Nanobody design against a PilZ domain-containing protein

Target, a PilZ domain-containing protein from Alphaproteobacteria: MTTSSVKKGAEKIQSIREGLSYMRAHKRRTVVWPATFYVANFEFSSTLYDISLSGIRIKLPLPLANGTEASVKIRNKVQLKARVVWHAGEFLGLQFIDDADEVRDALGDMATGLY

Starting nanobody, numbered sequentially along the chain: QVQLVETGGGLVQPGGSLKLSCAASGSLSSFMLMGWYRQAPGKQRELVATMFSNGYTNSEDSVKGRFTISRDNAKNTVYLQMNSLKPEDTAVYYCNAHPRANLDVSYWGQGTQVTVSS

Here is the predicted structure of the unmutated complex.
């Protein structure tokens, strides 16, 4: 094991601690749900692949700059405002604009198991 | 079977300006999204700026305020106005377009070299 590997281990442990604290309010679930993505007055059909109270990952090959504001309608039931926080290949990572409590209330039954 | 042709690259001094053009072989209305990417030697291709068919634009922070994407629908051409150029803007610049009919499909031009050097 190299010095680089030990340093990566320490950074990973700190990242895990921060993620675990965040995850107690923002546990993630893997799903395969239909979603409609709204940006620039257009709508796009997409598929949601994971969800937490803080954000989602959708499959949509749109190269959007980070910080782009949008909204997403999940399972044709609830529409939430979101912001692009990363894009890679055919995926977008979106962060909800509303607080975790507001997101939980909006998702209703879909928030089962999310904290 | 869409062809995109970039022009306007060249050698320019730091602080200078260039305007890149991307001429499409068909109507720009056939695309949902068009944009510019760049790739410096040994680096991954990175997004620079994009434009939706309705004129909505977005750009990466590293070029905001310096680069402006625009279009001329009559000429089927998308532009990248580059001001206040820096050596780190040196790259091959590529035009990219996504059809309305299938966003999974994209078309790329051959690229145009921009070199910012004294």

All structures and effects below were predicted by modelling, and however plausible, none was verified by experiment.

The first step made F52I in CDR2 of the starting nanobody, which served as the template. The binder's Phe52 lay against a hydrophobic patch formed by the target's Val39, Ala40, Phe42, Phe44 and Leu64. The variant ranked far worse and was dropped. It had no reliable docked position. Isoleucine is also hydrophobic, so its shape, branched close to the backbone, was the likely problem.

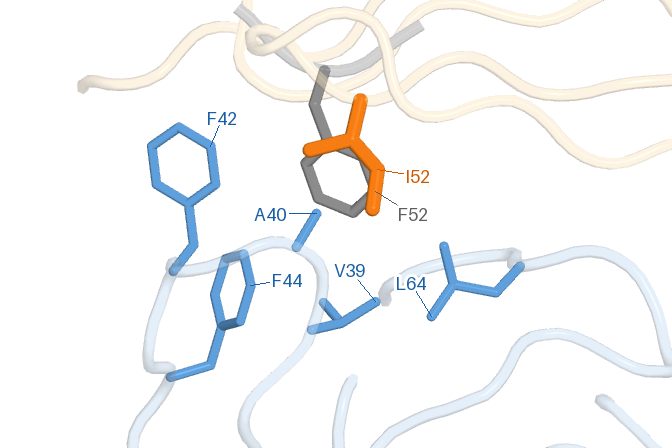
F52I beside target Val39, Ala40, Phe42, Phe44 and Leu64, with the old side chain gray, the new one orange and target residues blue. The close-ups each come from a single predicted structure, whose polar contacts are dashed; the discussion ignores those that don't recur across predictions.

Next came L33R, N54I and Y56W. In CDR1, Leu33 touched target Leu62 and Pro63. In CDR2, Asn54 hydrogen-bonded to the backbone of target Ala40 and leaned on Phe42, while Tyr56 rested on Ala40. The combination was predicted to bind far worse, with no dependable complex, and was discarded. A charge against nonpolar residues or the loss of a hydrogen bond could each have been responsible.

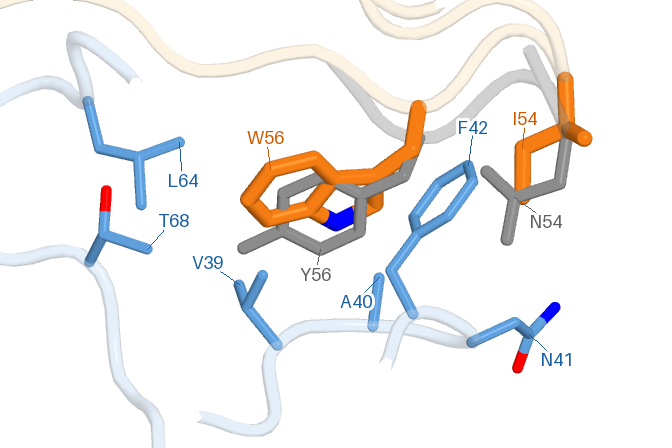
Y56W and N54I near target Ala40, Asn41, Phe42 and Thr68.

Y56I was then paired with R100L, replacing the ring on target Ala40 and a CDR3 arginine that grazed target Phe42. This ranked worse, and the template stayed. Ile56 still touched Ala40, Leu100 made no lasting contact, and the binder's Glu60 gained a hydrogen bond to the target's Asn66 backbone. Phe52 lost target Phe44, which may have contributed to the decline.

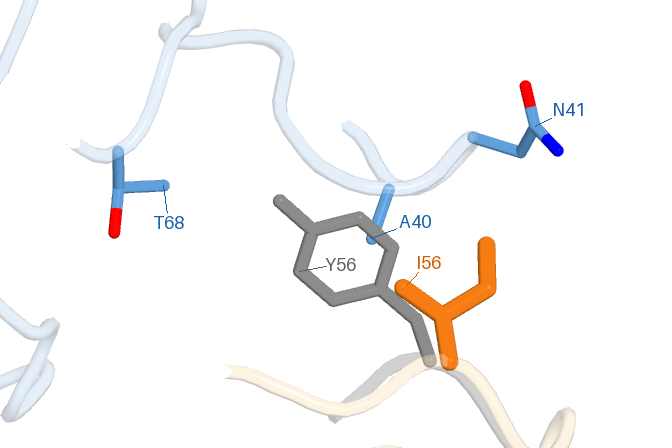
Y56I near target Ala40, Asn41 and Thr68.

The following step combined F52N, Y56I and S59A in CDR2. Phe52 covered the target's hydrophobic patch, Tyr56 met Ala40, and Ser59 brushed Ala65. Predicted binding was far worse, so none was kept. No convincing complex formed, plausibly because a small polar amide suits the patch poorly, though the other changes may have shared the blame.

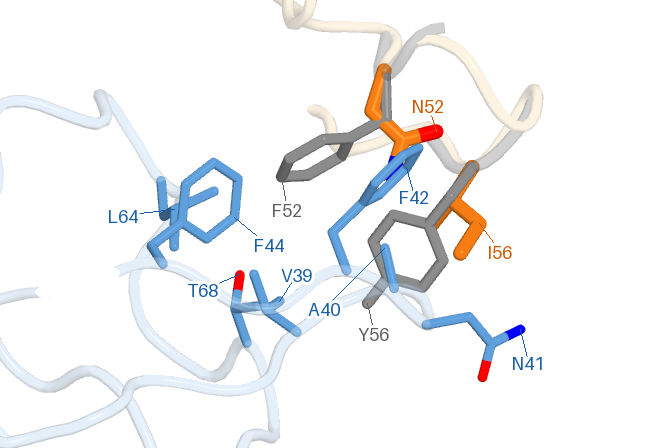
F52N and Y56I, overlaid on the earlier pose, near target Val39, Ala40, Phe42, Phe44 and Leu64.

Y56F alone removed the hydroxyl from the binder's ring on target Ala40. The ranking was essentially unchanged, and the template was retained. Phe56 made the same contact, suggesting that the hydroxyl contributed little.

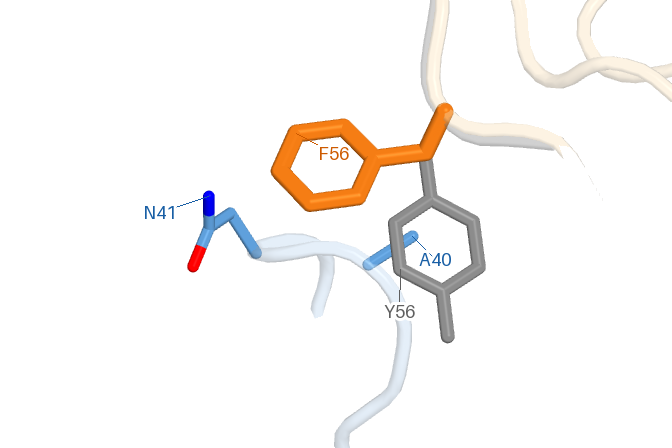
Y56F near target Ala40 and Asn41, with the old binder overlaid on the new pose.

Y56W instead enlarged the ring that rested on target Ala40. It ranked level with the template and was not adopted. Trp56 reached target Thr68 as well, so there appeared to be room here, but little reward for filling it. Tryptophan alone was thus unlikely to explain the result of the second step.

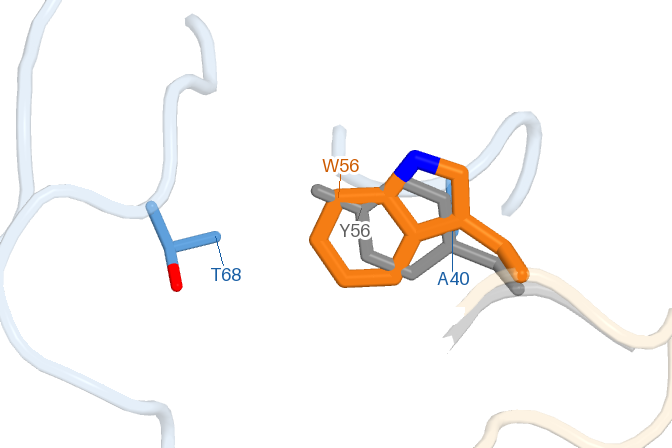
Y56W beside target Ala40 and Thr68.

F52L and V105E followed, changing the ring on the hydrophobic patch and a CDR3 valine with no persistent target contact. The pair was expected to leave affinity about the same and was set aside. Leu52 kept only target Val39 and Phe42, and Glu105 stayed uninvolved. The binder's Tyr56 gained Thr68 and Glu60 bonded to the Asn66 backbone, while Tyr37 lost Pro63. Leucine, which branches farther from the backbone than isoleucine, seemed an acceptable fit.

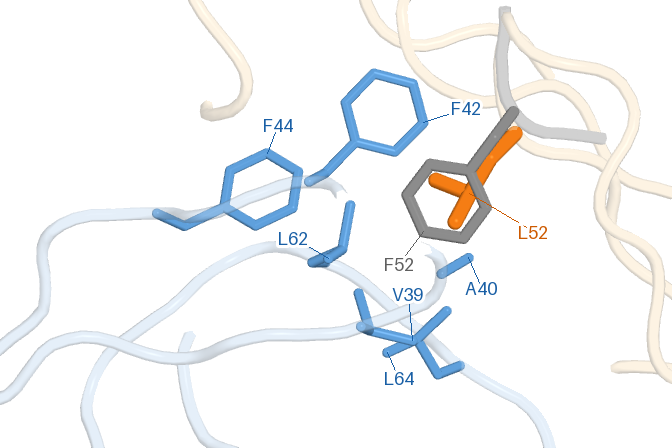
F52L among target Val39, Ala40, Phe42, Phe44, Leu62 and Leu64.

S59A was tried by itself, at the serine that skimmed target Ala65. It made no real difference to the ranking and was left out. Ala59 touched just as lightly, as would be expected of a peripheral position.

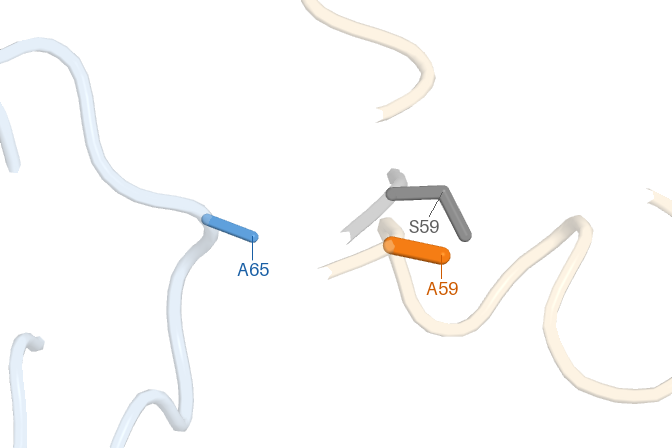
S59A beside target Ala65.

The next changes were F52Y, on the target's hydrophobic patch, and H98L, at a CDR3 histidine that rested on target Pro63. This variant ranked far worse and was rejected. The model could not place it with confidence. Burying a hydroxyl in the patch or losing the ring against proline might explain this, but the two were not separated.

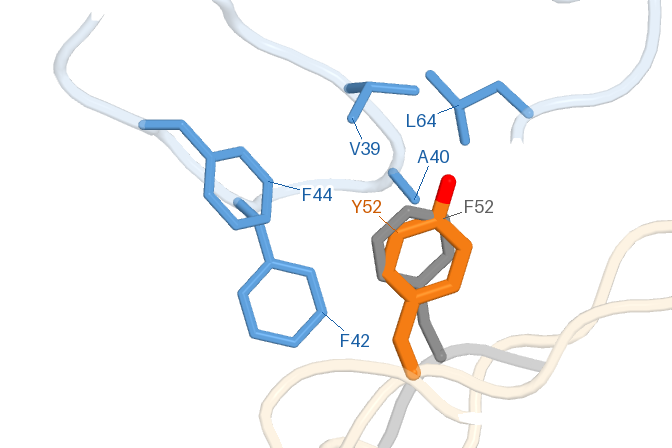
F52Y among target Val39, Ala40, Phe42, Phe44 and Leu64.

N54Y was combined with N58I in CDR2. Asn54 supplied the hydrogen bond to target Ala40, whereas Asn58 lay only loosely against target Leu64, Ala65 and Thr68. The changes were expected to reduce affinity sharply and were abandoned. Docking was again uncertain, perhaps because a bulky ring could not replace a short polar side chain so near the target's backbone.

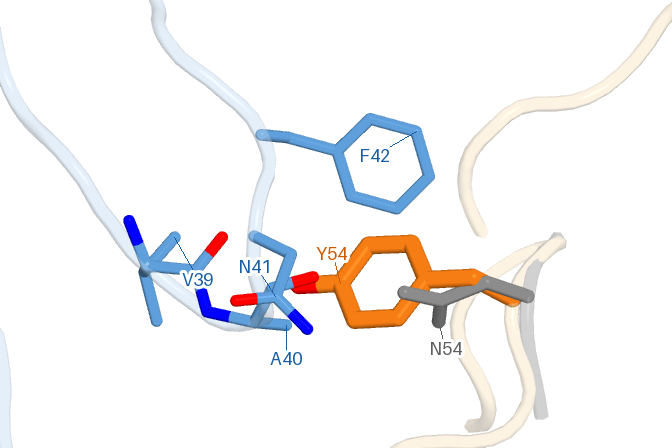
N54Y, overlaid on the earlier pose, near target Val39, Ala40, Asn41 and Phe42.

N54D, Y56Q and D104E then altered the binder's Asn54 and Tyr56, both on target Ala40, and a CDR3 aspartate at the fringe of target Pro61. The result ranked about the same, leaving the template in place. Asp54 touched Ala40 without the hydrogen bond, Gln56 made only glancing contacts, and Glu104 had no steady partner. Phe52 lost target Phe44, but new contacts may have compensated: Asn58 with target Thr68, Glu60 with the Asn66 backbone, and Arg100 with Phe42. Neither the bond at 54 nor a ring at 56 appeared indispensable.

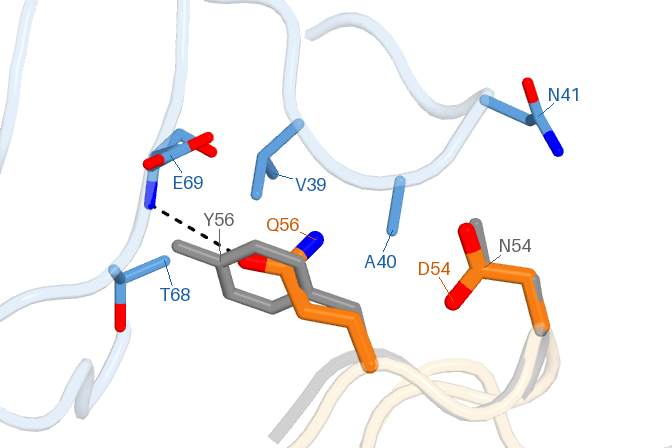
N54D and Y56Q near target Ala40, Thr68 and Glu69, with the old binder overlaid on the new pose.

S53D changed a CDR2 serine that had slight contact with target Phe42. The variant was predicted to bind worse and was not kept. Asp53 remained at the edge of Phe42, and the binder's Tyr37 lost target Pro63. A carboxylate beside an aromatic patch may be unfavorable, although the contacts gave no clear explanation.

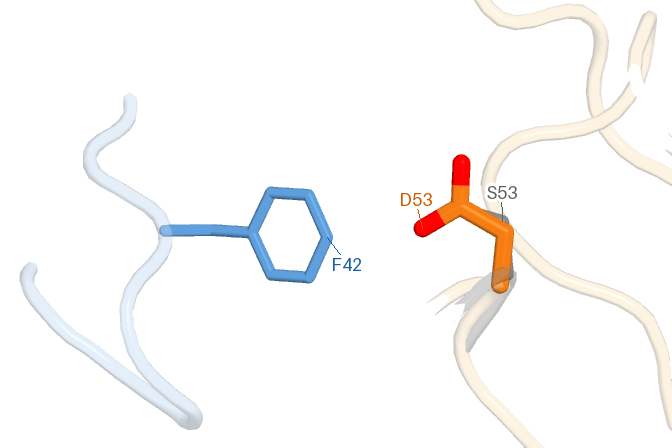
S53D beside target Phe42, with the old binder overlaid on the new pose.

F52L returned with A101K and D104R in CDR3. Phe52 sat on the hydrophobic patch, Ala101 had no regular target contact, and Asp104 grazed target Pro61. This design ranked better and became the template. Leu52 touched target Val39, Phe42 and Leu64, while Lys101 found no steady partner. Arg104 lay against Pro61 and formed a salt bridge with target Glu90, despite the like charge of target Lys59 nearby. As before, Tyr56 gained Thr68, Glu60 bonded to Asn66, and Tyr37 lost Pro63. Since F52L had been neutral alongside V105E, the salt bridge was a plausible source of the gain, though it was not isolated.

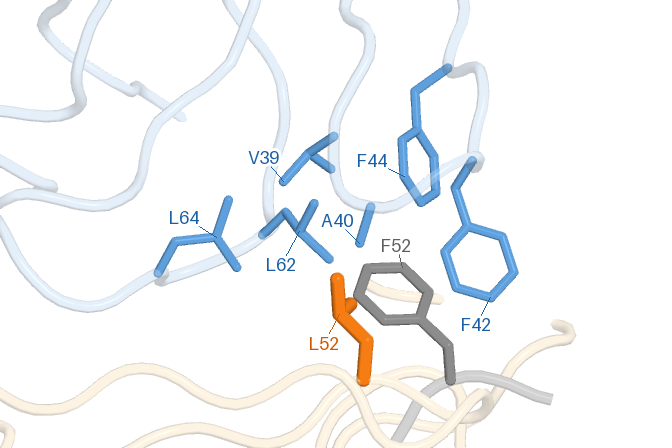
F52L among target Val39, Ala40, Phe42, Phe44, Leu62 and Leu64.

On this template, L52V and N54Y replaced the leucine on target Val39, Phe42 and Leu64 and the asparagine bonded to target Ala40. The ranking became far worse, and both were discarded. No trustworthy complex emerged. Either could have been the cause, since valine branches like isoleucine and Tyr54 had already appeared in a poorly ranked variant.

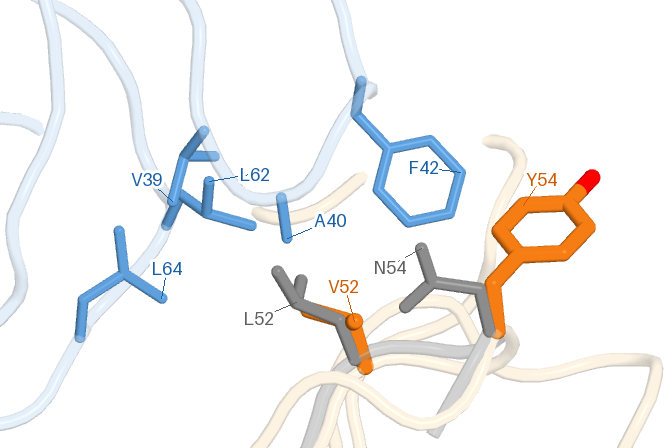
L52V and N54Y, overlaid on the earlier pose, near target Val39, Ala40, Phe42 and Leu64.

L33I exchanged the CDR1 leucine on target Leu62 and Pro63 for its isomer. The change was expected to enhance affinity and was carried forward. Ile33 kept the same partners, while Leu52 lost target Val39 and Arg104 lost Pro61. The contacts did not account for the gain; a subtly closer fit to the target's loop was one possibility.

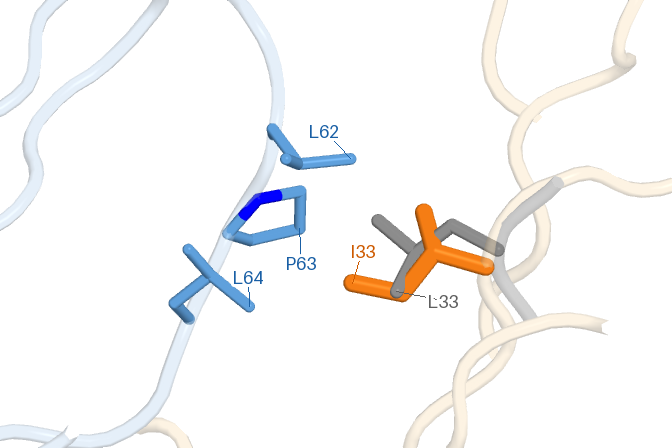
L33I beside target Leu62, Pro63 and Leu64.

Y56L, L103N and R104I were applied together. Tyr56 touched target Ala40 and Thr68, Leu103 in CDR3 lay on target Phe44 and Pro61, and Arg104 paired with target Glu90. The trio ranked far worse, so the template stood. The variant lacked a credible binding position, possibly because CDR3 gave up a hydrophobic contact and its salt bridge at once.

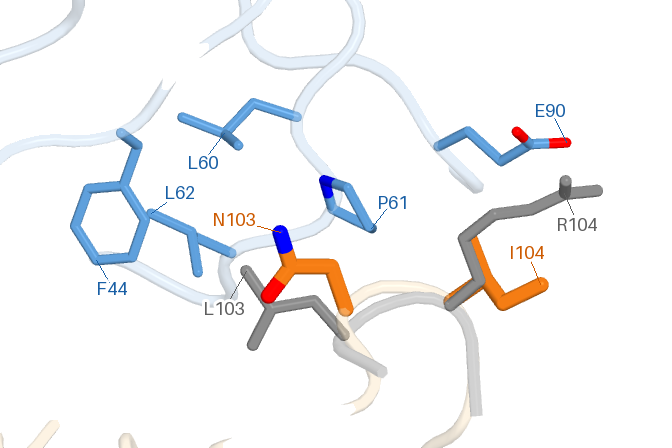
L103N and R104I near target Phe44, Leu60, Pro61, Leu62 and Glu90.

Y56F was revisited with R100K. Tyr56 rested on target Ala40 and Thr68, and Arg100 by now had no stable target contact. The pair was predicted to bind better and was adopted. Phe56 kept both partners, Lys100 made no lasting contact, and the binder's Ile33 gained target Leu64. A small resettling of the interface may have helped, but Y56F had been neutral on the starting design and neither change could be credited alone.

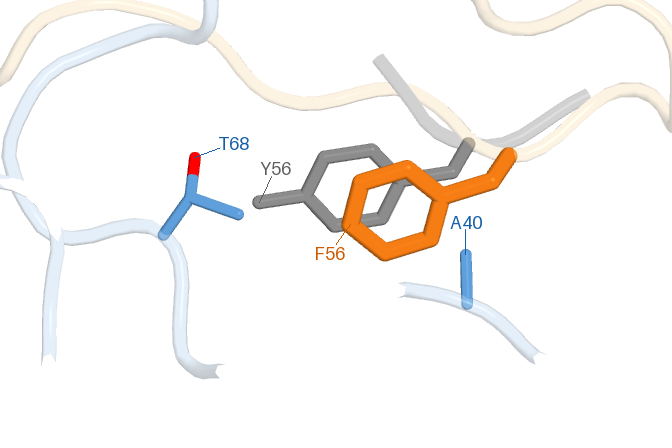
Y56F beside target Ala40 and Thr68.

That design was the best overall. It carried L33I, F52L, Y56F, R100K, A101K and D104R, had a confidently modelled interface, and ranked far better than the start.

Final nanobody: QVQLVETGGGLVQPGGSLKLSCAASGSLSSFMIMGWYRQAPGKQRELVATMLSNGFTNSEDSVKGRFTISRDNAKNTVYLQMNSLKPEDTAVYYCNAHPKKNLRVSYWGQGTQVTVSS

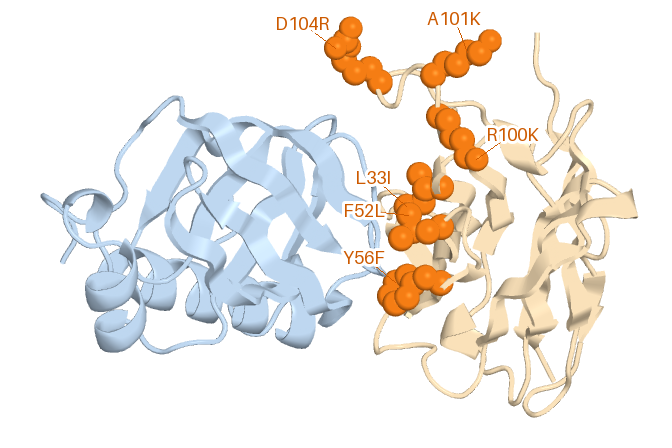
The whole final complex, with the target pale blue, the binder pale orange and side chains that differ from the start as orange spheres.

For this target, the predictions favored nonpolar cover over Phe42, Phe44 and the loop from Pro61 to Leu64. The binder supplied it with Met32 on the phenylalanines, Leu52 on Phe42 and Leu64, Leu103 on Phe44 and Pro61, and Ile33, preferred over leucine, along Leu62 to Leu64. The binder's His98 rested on Pro63, and its framework Leu47 on Leu64, Ala65 and His87. Position 52 accepted leucine or phenylalanine, while position 56, on target Ala40 and Thr68, was more permissive.

Around this core, the predictions favored short polar side chains: the binder's Asn54 bonded to the target's Ala40 backbone, Asn58 to Thr68, and Glu60 to the Asn66 backbone. Arginine at 104 appeared to suit target Glu90, although the final model showed contact without a clear salt bridge.

The clearest changes to avoid were isoleucine at binder position 52 and aspartate at 53, each unfavorable alone. Evidence from combined changes also cautioned against valine or polar groups at 52, bulky hydrophobic residues at 54, a charge at 33, and giving up His98, Leu103 or Arg104.